Substitutions in a nanobody directed at a Parafrankia monooxygenase

The surface covered by this nanobody lay on the antibiotic biosynthesis monooxygenase of Parafrankia sp. EUN1f. It took in a loop near the start of the chain and, toward the far end, a helical stretch, a second loop and a strand. Structures and changes in binding alike came from prediction, with nothing measured at the bench.

Target sequence: MSSVIIVHYKVKPGFEEHVAHSLARMVEPTRAEPGNLAYNVCRSPQDPAVFAIYEEYVDAAAVTAHASSDYFEHWLKNETLPYLEERRRHDLVAL

Starting nanobody: QVQLVESGGGLVQAGGSLRLSCAASGFTLSDYMVWWYRQAPGKEREWVAAIRSGDGTTWYADSVKGRFTISRDNAKNTVYLQMNSLKPEDTAVYYCNVKDFDEYLDIIDYWGQGTQVTVSA

The predicted pose of the binder on its target:
Amino acid sequence: MSSVIIVHYKVKPGFEEHVAHSLARMVEPTRAEPGNLAYNVCRSPQDPAVFAIYEEYVDAAAVTAHASSDYFEHWLKNETLPYLEERRRHDLVAL
Amino acid sequence: QVQLVESGGGLVQAGGSLRLSCAASGFTLSDYMVWWYRQAPGKEREWVAAIRSGDGTTWYADSVKGRFTISRDNAKNTVYLQMNSLKPEDTAVYYCNVKDFDEYLDIIDYWGQGTQVTVSA
């Protein structure tokens, strides 16, 4: 069964476009990972500060490989997470 | 053990200046993004200035842009907020804040105790 991650972000006022840019930089390198099945960055049409990411990986080892990458460190850890007011993550399996 | 201590607050007349300090112990402050927040009585806490880890890029809320300057002294492990042209609406408790992340990437906020700034008309 594949591993699914759904994460929701609420961005601090004034940093919405900074986070949008940073998350956009994650898309191509993540989708190029051998173990990535999906990486969809989404933004609320009602609230520009609200984002969600749907992620799917072949297994838990593939999730670990994603989280260990240089672009995850730079664009997610350093250029996204500090600018959030709220973050919520759900770890799931595909049925 | 992470600790942040703000200082430099006080009473000042409108148009005056103050410099706040945020001294860190237990970690290297330049490795983290540092935020200054303020909270006026009866209001929600709001960010006013930020300085990025590494390259020191700065951001300011519109209400303070051009009047406040955030800076960092790595040798002293300290971040400053220079506040010029102070207005009565700048009256608040000022906090510095650093974010860290646990093993699940949940946000861990570290706050100082705050320092009171009072601007009289």

Numbering runs sequentially along each chain, without an antibody scheme. Substituted residues always belong to the nanobody, and their contact partners to the target. Initially, the nanobody's CDR1, CDR2 and framework gathered around the target's Lys12, Phe15 and Tyr83, while CDR3 ran past Leu81 to Arg87. Each trial modified the working design, the best obtained so far, and was compared with it.

Trial 1 changed Leu105 to Asn and Ile107 to Leu in CDR3. Leu105 had packed against the target's Phe72 and Leu81 and made a backbone hydrogen bond to Arg87; Ile107 had grazed Leu81, Leu84 and Arg87. The variant underperformed in silico and had no reliable pose. A polar amide may have suited the hydrophobic patch poorly, although neither substitution was tested alone.

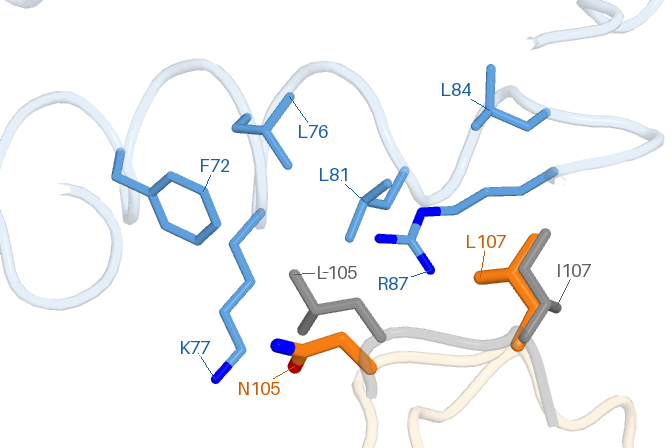
Leu105 to Asn and Ile107 to Leu near Phe72, Leu81 and Arg87, with old side chains gray, new ones orange and target residues blue. Only one of the repeated predictions is pictured each time, with dashes for its possible hydrogen bonds; the description keeps to bonds found in a majority of the models.

Trial 2 combined Arg52 to Leu, in CDR2, with Ile107 to Val. Arg52 had formed a salt bridge with the target's Glu79, while Ile107 made only light contacts. The calculation strongly disfavored the pair. Leucine cannot form that bridge, but without a dependable pose the cause remained open.

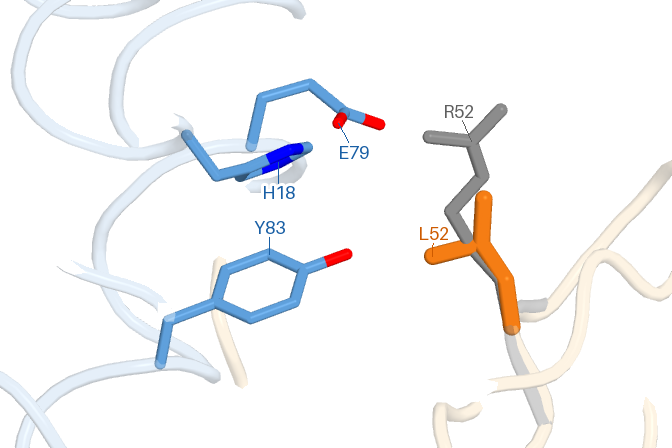
Arg52 to Leu, overlaid on the earlier design's pose, near His18, Glu79 and Tyr83.

Trial 3 changed Met33 to Ile, Arg52 to Asn and Lys99 to Ile. Met33, in CDR1, had rested on Tyr83, Arg52 had paired with Glu79, and Lys99, in CDR3, had packed on Pro82 close to the target's positively charged Lys12. The calculation was essentially indifferent, and the starting design stayed. Ile33 still met Tyr83, while Asn52 and Ile99 only brushed the target. Relief of charge repulsion may have offset the lost salt bridge.

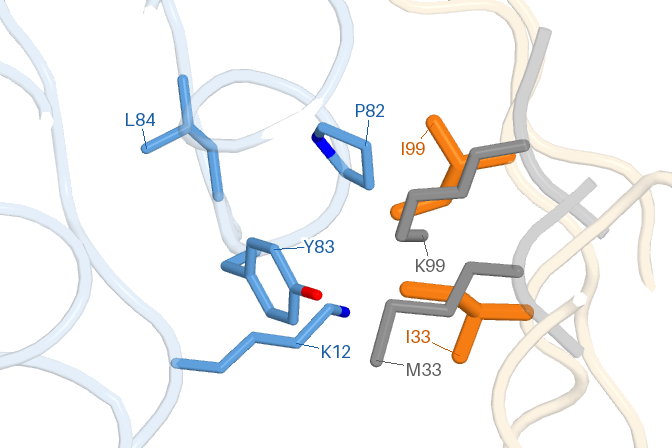
Lys99 to Ile and Met33 to Ile beside Lys12, Pro82 and Tyr83.

Trial 4 introduced Met33 to Val, Trp35 to Phe and Phe101 to Ala. Met33 had touched Tyr83; Trp35, also in CDR1, had touched Lys12, Phe15 and Tyr83; and Phe101, in CDR3, had covered Leu81 and Pro82. This variant underperformed badly in silico, with no trustworthy pose. Shrinking all three side chains probably removed too much nonpolar surface.

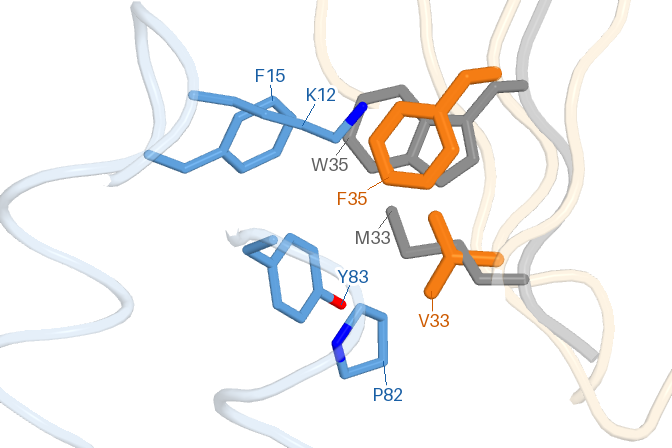
Trp35 to Phe and Met33 to Val beside Lys12, Phe15 and Tyr83.

Trial 5 changed Lys99 to Gln and Tyr104 to Leu. Lys99 had sat by Pro82 and Lys12, and Tyr104 had bonded to Arg87 through its backbone. The pair outperformed the starting nanobody in silico and became the working design. Gln99 lightly touched Lys12, Pro82 and Leu84, Leu104 kept the backbone bond, and the nanobody's Ile107 now packed on Glu86. Removing a positive charge near Lys12 plausibly helped, though Leu104 may also have contributed.

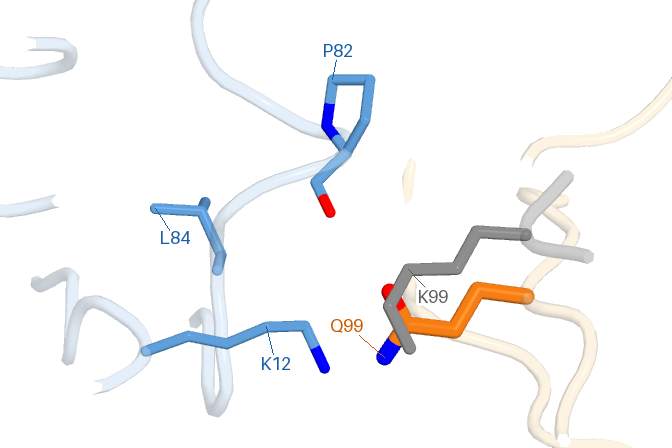
Lys99 to Gln near Lys12, Pro82 and Leu84.

Trial 6 changed only Phe101 to Tyr, at a ring lying on Leu81. The calculation favored it, and it was carried forward. Tyr101 retained the packing and added a hydrogen bond to the Leu81 backbone. Its hydroxyl, the only chemical difference, probably accounted for the gain.

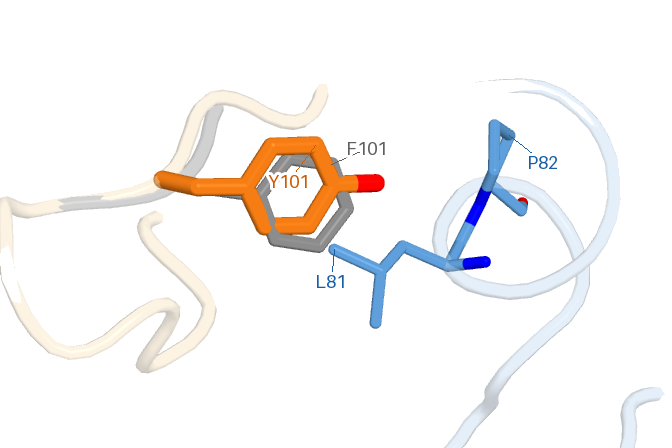
Phe101 to Tyr beside Leu81 and Pro82.

In trial 7 the substitution was Gln99 to Phe, where glutamine had skimmed Lys12, Leu81, Pro82 and Leu84. It was heavily disfavored by the calculation, which found no convincing pose. The rigid ring may have been too bulky for this space.

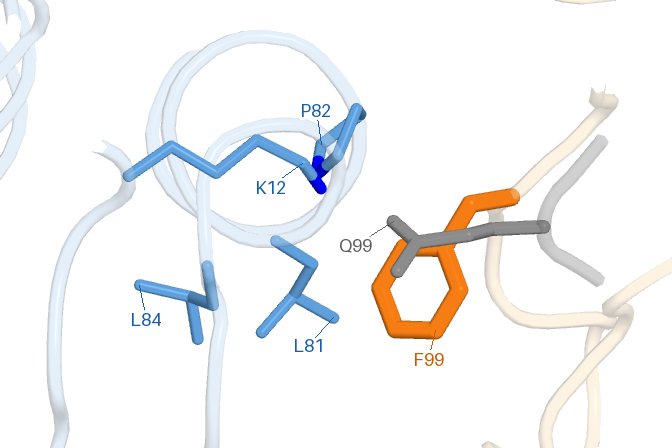
Gln99 to Phe among Lys12, Leu81, Pro82 and Leu84.

Trial 8 brought together Arg52 to Lys, Asp106 to Asn and Ile107 to Thr. Arg52 had formed a salt bridge with Glu79, as had CDR3's Asp106 with Arg87, and Ile107 had packed on Leu84 and Glu86. The variant performed about equally in silico and was not adopted. Lys52 preserved its bridge, but Asn106 scarcely reached Arg87, Thr107 lacked steady contact, and Leu104 lost its backbone bond. The contacts did not explain why these losses cost so little.

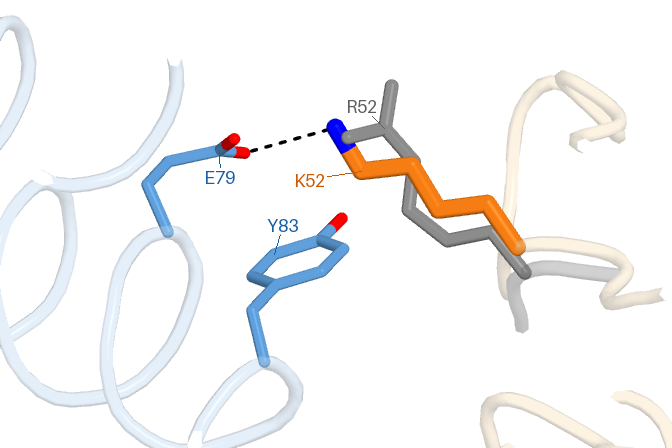
Arg52 to Lys near Glu79 and Tyr83.

Trial 9 paired Arg52 to Ile with Gln99 to Phe, replacing the partner of Glu79 and the amide near Lys12. It underperformed by a wide margin in silico. Ile52 grazed Tyr83 and Phe99 packed on Leu84. The nanobody's Trp59 gained contacts with His18 and Tyr83, and Tyr101 with Arg87, but Tyr101 and Leu104 lost their hydrogen bonds and Leu105 left Phe72. Together with trial 7, this suggested that Phe99 displaced CDR3.

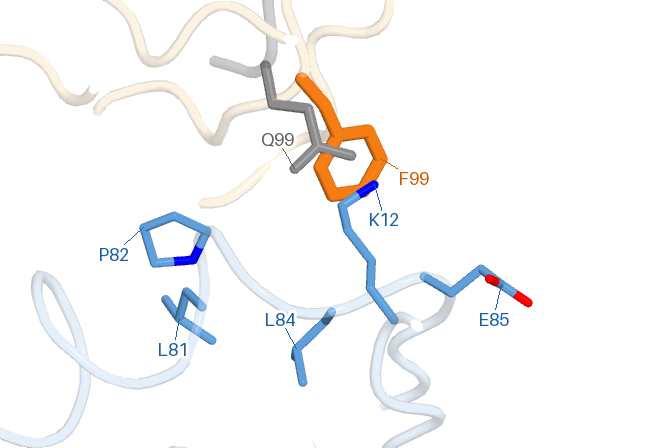
Gln99 to Phe near Lys12, Leu84 and Glu85.

Trial 10 changed Gln99 to Met and Asp106 to Glu, at the light contact near Lys12 and the salt bridge to Arg87. The calculation disfavored the result. Met99 brushed the same residues and Glu106 kept the bridge, but Ile107 no longer packed on Glu86. The longer acid may have shifted its neighbor, though the evidence was thin.

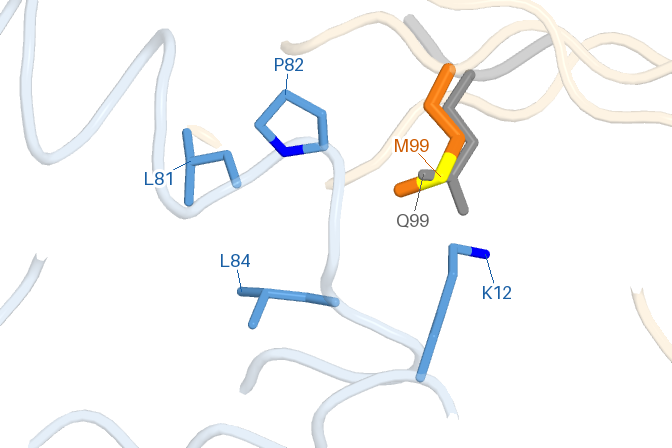
Gln99 to Met beside Lys12, Leu81, Pro82 and Leu84.

Trial 11 tested Trp35 to Tyr with Ile107 to Lys. Trp35 had lain against Lys12, Phe15 and Tyr83, and Ile107 against Leu84 and Glu86. The variant was strongly disfavored by the calculation and could not be placed with confidence. Either the smaller ring or a positive charge near Arg87 could have been responsible.

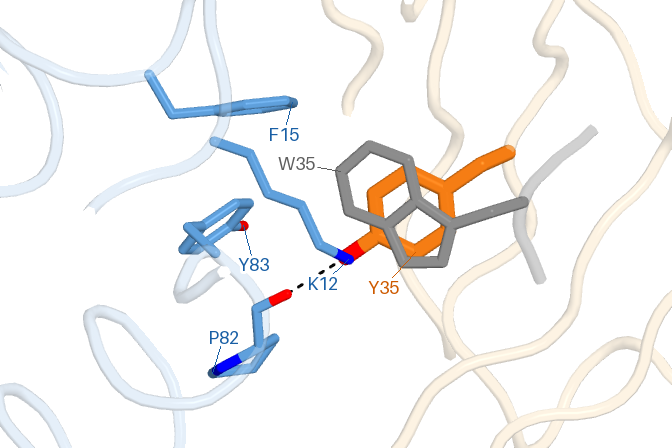
Trp35 to Tyr beside Lys12, Phe15 and Tyr83.

Trial 12 changed Tyr101 to Trp, Leu104 to Tyr and Leu105 to Ile. Tyr101 had bonded to Leu81, both leucines had made backbone bonds to Arg87, and Leu105 had packed on Phe72 and Leu81. In silico, the variant underperformed severely. Trp101 spread over Leu81, Leu84 and Arg87, Tyr104 grazed Arg87 and Arg89, and Ile105 moved to Arg89. Those hydrogen bonds and the Asp106 salt bridge disappeared, suggesting that the altered shapes had pushed CDR3 out of position.

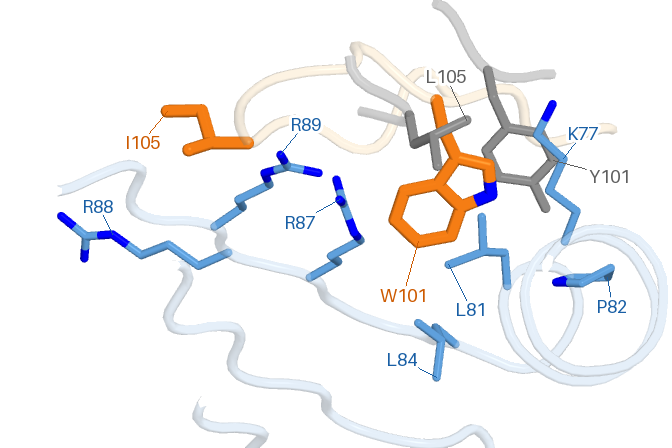
Tyr101 to Trp and Leu105 to Ile near Leu81, Leu84, Arg87 and Arg89.

Trial 13 combined Gln99 to Asn, Tyr101 to Phe and Asp106 to Asn. The old residues had, respectively, brushed Lys12 and its surroundings, bonded to Leu81 and paired with Arg87. The combination underperformed in silico. Asn99 gained a hydrogen bond to Lys12 and Ile107 packed on Arg87, but these apparently did not compensate for losing the Tyr101 bond and the Asp106 bridge.

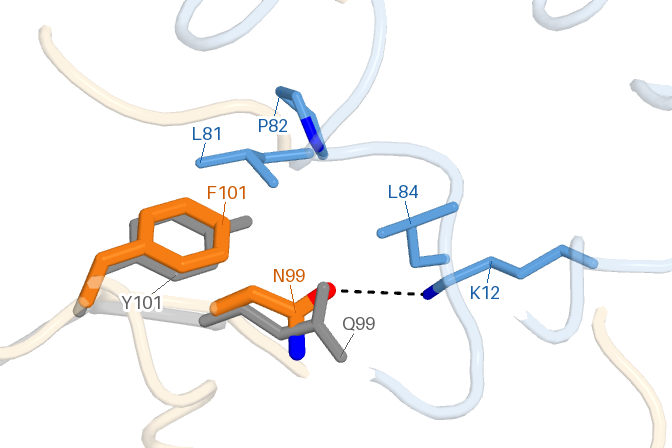
Gln99 to Asn and Tyr101 to Phe near Lys12 and Leu81.

Trial 14 changed Leu105 to Glu, at the side chain resting on Phe72 and Leu81. The calculation disfavored this substitution. Glu105 kept the Leu81 contact and the backbone bond to Arg87 and formed a salt bridge with Lys77, but lost Phe72. Hydrophobic packing seemed worth more here than a new charge pair.

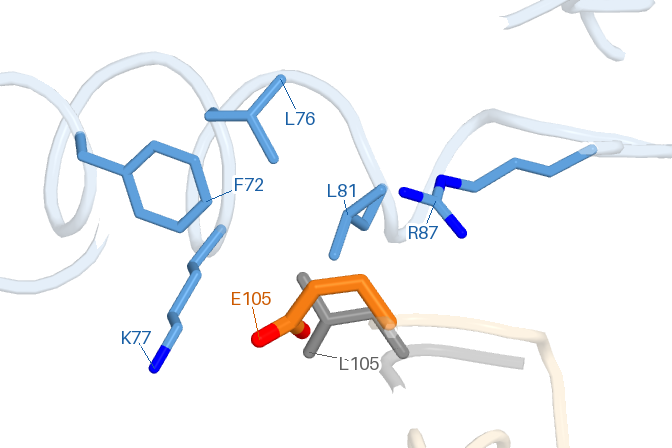
Leu105 to Glu near Phe72, Lys77, Leu81 and Arg87.

Trial 15 introduced Tyr101 to Ile and Ile107 to Leu, where the old residues had engaged Leu81 and the Leu84 and Glu86 pair, respectively. The variant underperformed the working design in silico. Ile101 still packed on Leu81, Leu107 additionally reached Arg87, and Gln99 bonded to the Leu84 backbone. However, the hydrogen bonds from positions 101 and 104 were gone, which probably outweighed those gains.

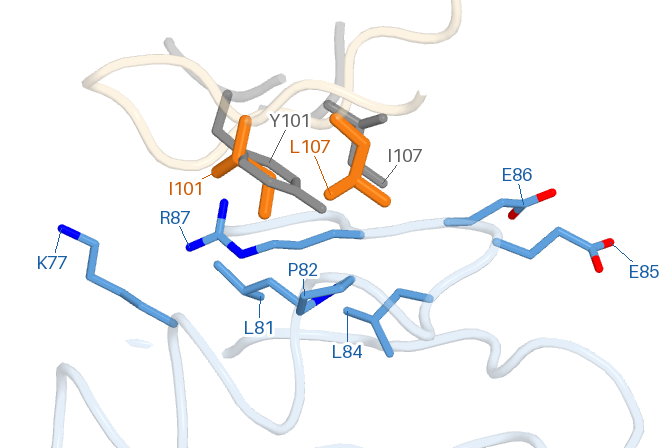
Ile107 to Leu and Tyr101 to Ile near Leu81, Leu84, Glu86 and Arg87.

Trial 16 changed Arg52 to Phe, Trp59 to Phe and Asp100 to Glu. Arg52 had paired with Glu79, Trp59 in CDR2 had packed on Phe15 and Tyr83, and Asp100 in CDR3 had no steady partner. The calculation favored this variant, making it the working design. Phe52 packed on Tyr83, Phe59 retained Phe15, and Glu100 still lacked a partner. The nanobody's Met33 and Trp35 left Tyr83, while its framework Tyr37 gained packing and a hydrogen bond with Glu85, and Leu104 reached Arg89. An aromatic partner for Tyr83 may have improved the seating, but no single substitution could be credited.

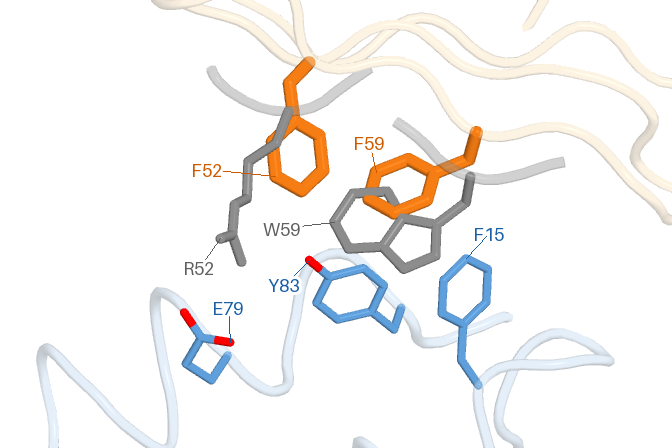
Trp59 to Phe and Arg52 to Phe near Phe15, Glu79 and Tyr83.

Trial 17 returned Tyr101 to Phe, at the residue that packed on Leu81 and bonded to its backbone. The reversion underperformed in silico. Packing survived but the bond did not, mirroring trial 6 and again pointing to the hydroxyl.

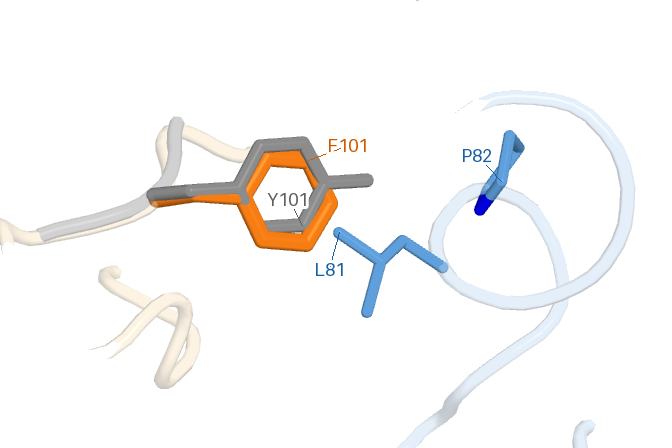
Tyr101 to Phe beside Leu81 and Pro82.

Trial 18 combined Tyr101 to Phe, Leu104 to Asn and Asp106 to Asn. Tyr101 had bonded to Leu81, and Leu104 had bonded to Arg87 and packed on Arg89. Asp106 now lay along Arg87, Arg88 and Arg89, with a salt bridge to Arg87 and a hydrogen bond to the Arg89 backbone. The calculation disfavored the set sharply. Phe101 kept only its packing, Asn104 only its backbone bond, and Asn106 a faint contact with Arg87. A loosened hold on the strand probably compounded the loss of the hydroxyl.

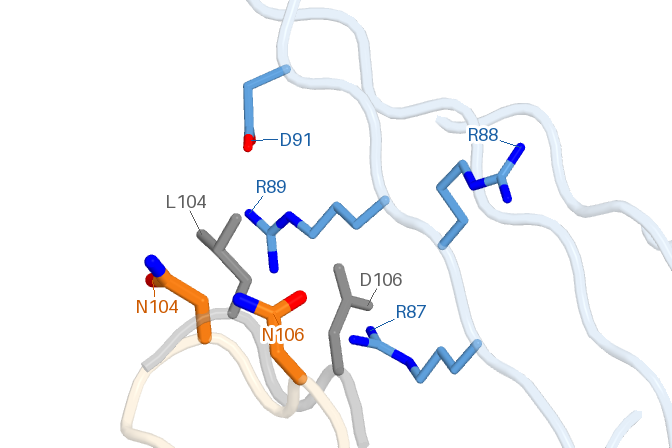
Asp106 to Asn and Leu104 to Asn beside Arg87, Arg88 and Arg89.

Trial 19 changed Phe59 to Tyr and Asp106 to Gly, at the contacts with Phe15 and the three arginines. The pair greatly underperformed in silico and yielded no reliable pose. Glycine removed the charge and may have made CDR3 more flexible, although Tyr59 could also have contributed.

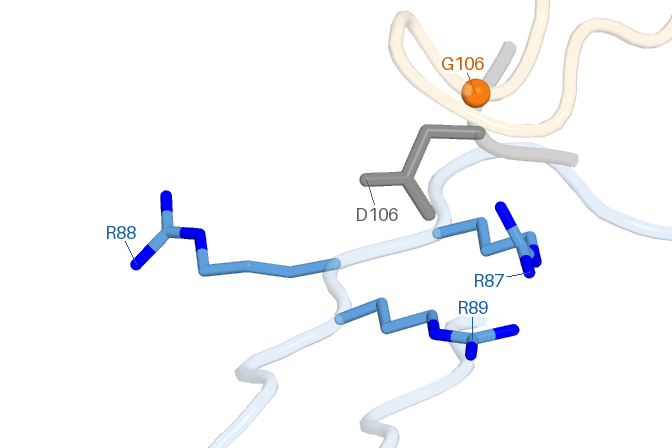
Asp106 to Gly beside Arg87, Arg88 and Arg89.

The best design overall came from trial 16. It carried Phe52, Phe59, Gln99, Glu100, Tyr101 and Leu104, had a confidently predicted interface, and far outperformed the starting nanobody in silico.

Final nanobody: QVQLVESGGGLVQAGGSLRLSCAASGFTLSDYMVWWYRQAPGKEREWVAAIFSGDGTTFYADSVKGRFTISRDNAKNTVYLQMNSLKPEDTAVYYCNVQEYDELLDIIDYWGQGTQVTVSA

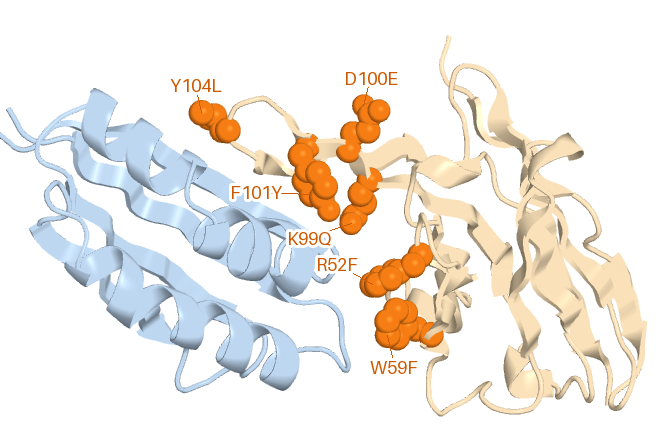
The whole final complex, with the target pale blue, the nanobody pale orange and side chains differing from the start as orange spheres.

For this target, the predictions most clearly favored a tyrosine at binder position 101, packing on Leu81 and bonding to its backbone, and a leucine at 105 against Phe72 and Leu81. Along the arginine-rich strand, the favored design used backbone bonds from positions 104 and 105, nonpolar side chains at 104 and 107, and an aspartate at 106, although a variant lacking that charge held level in trial 8. Around the target's Lys12, Pro13 and Phe15 it used the aromatic Trp35, Tyr37, Trp47 and Phe59, with Phe52 on Tyr83 in place of a salt bridge to Glu79. Beside Lys12, the predictions leaned toward a neutral glutamine at 99. They argued against phenylalanine there, against polar replacements at 105 and against removing the Tyr101 hydroxyl, and, less certainly, against shrinking Trp35.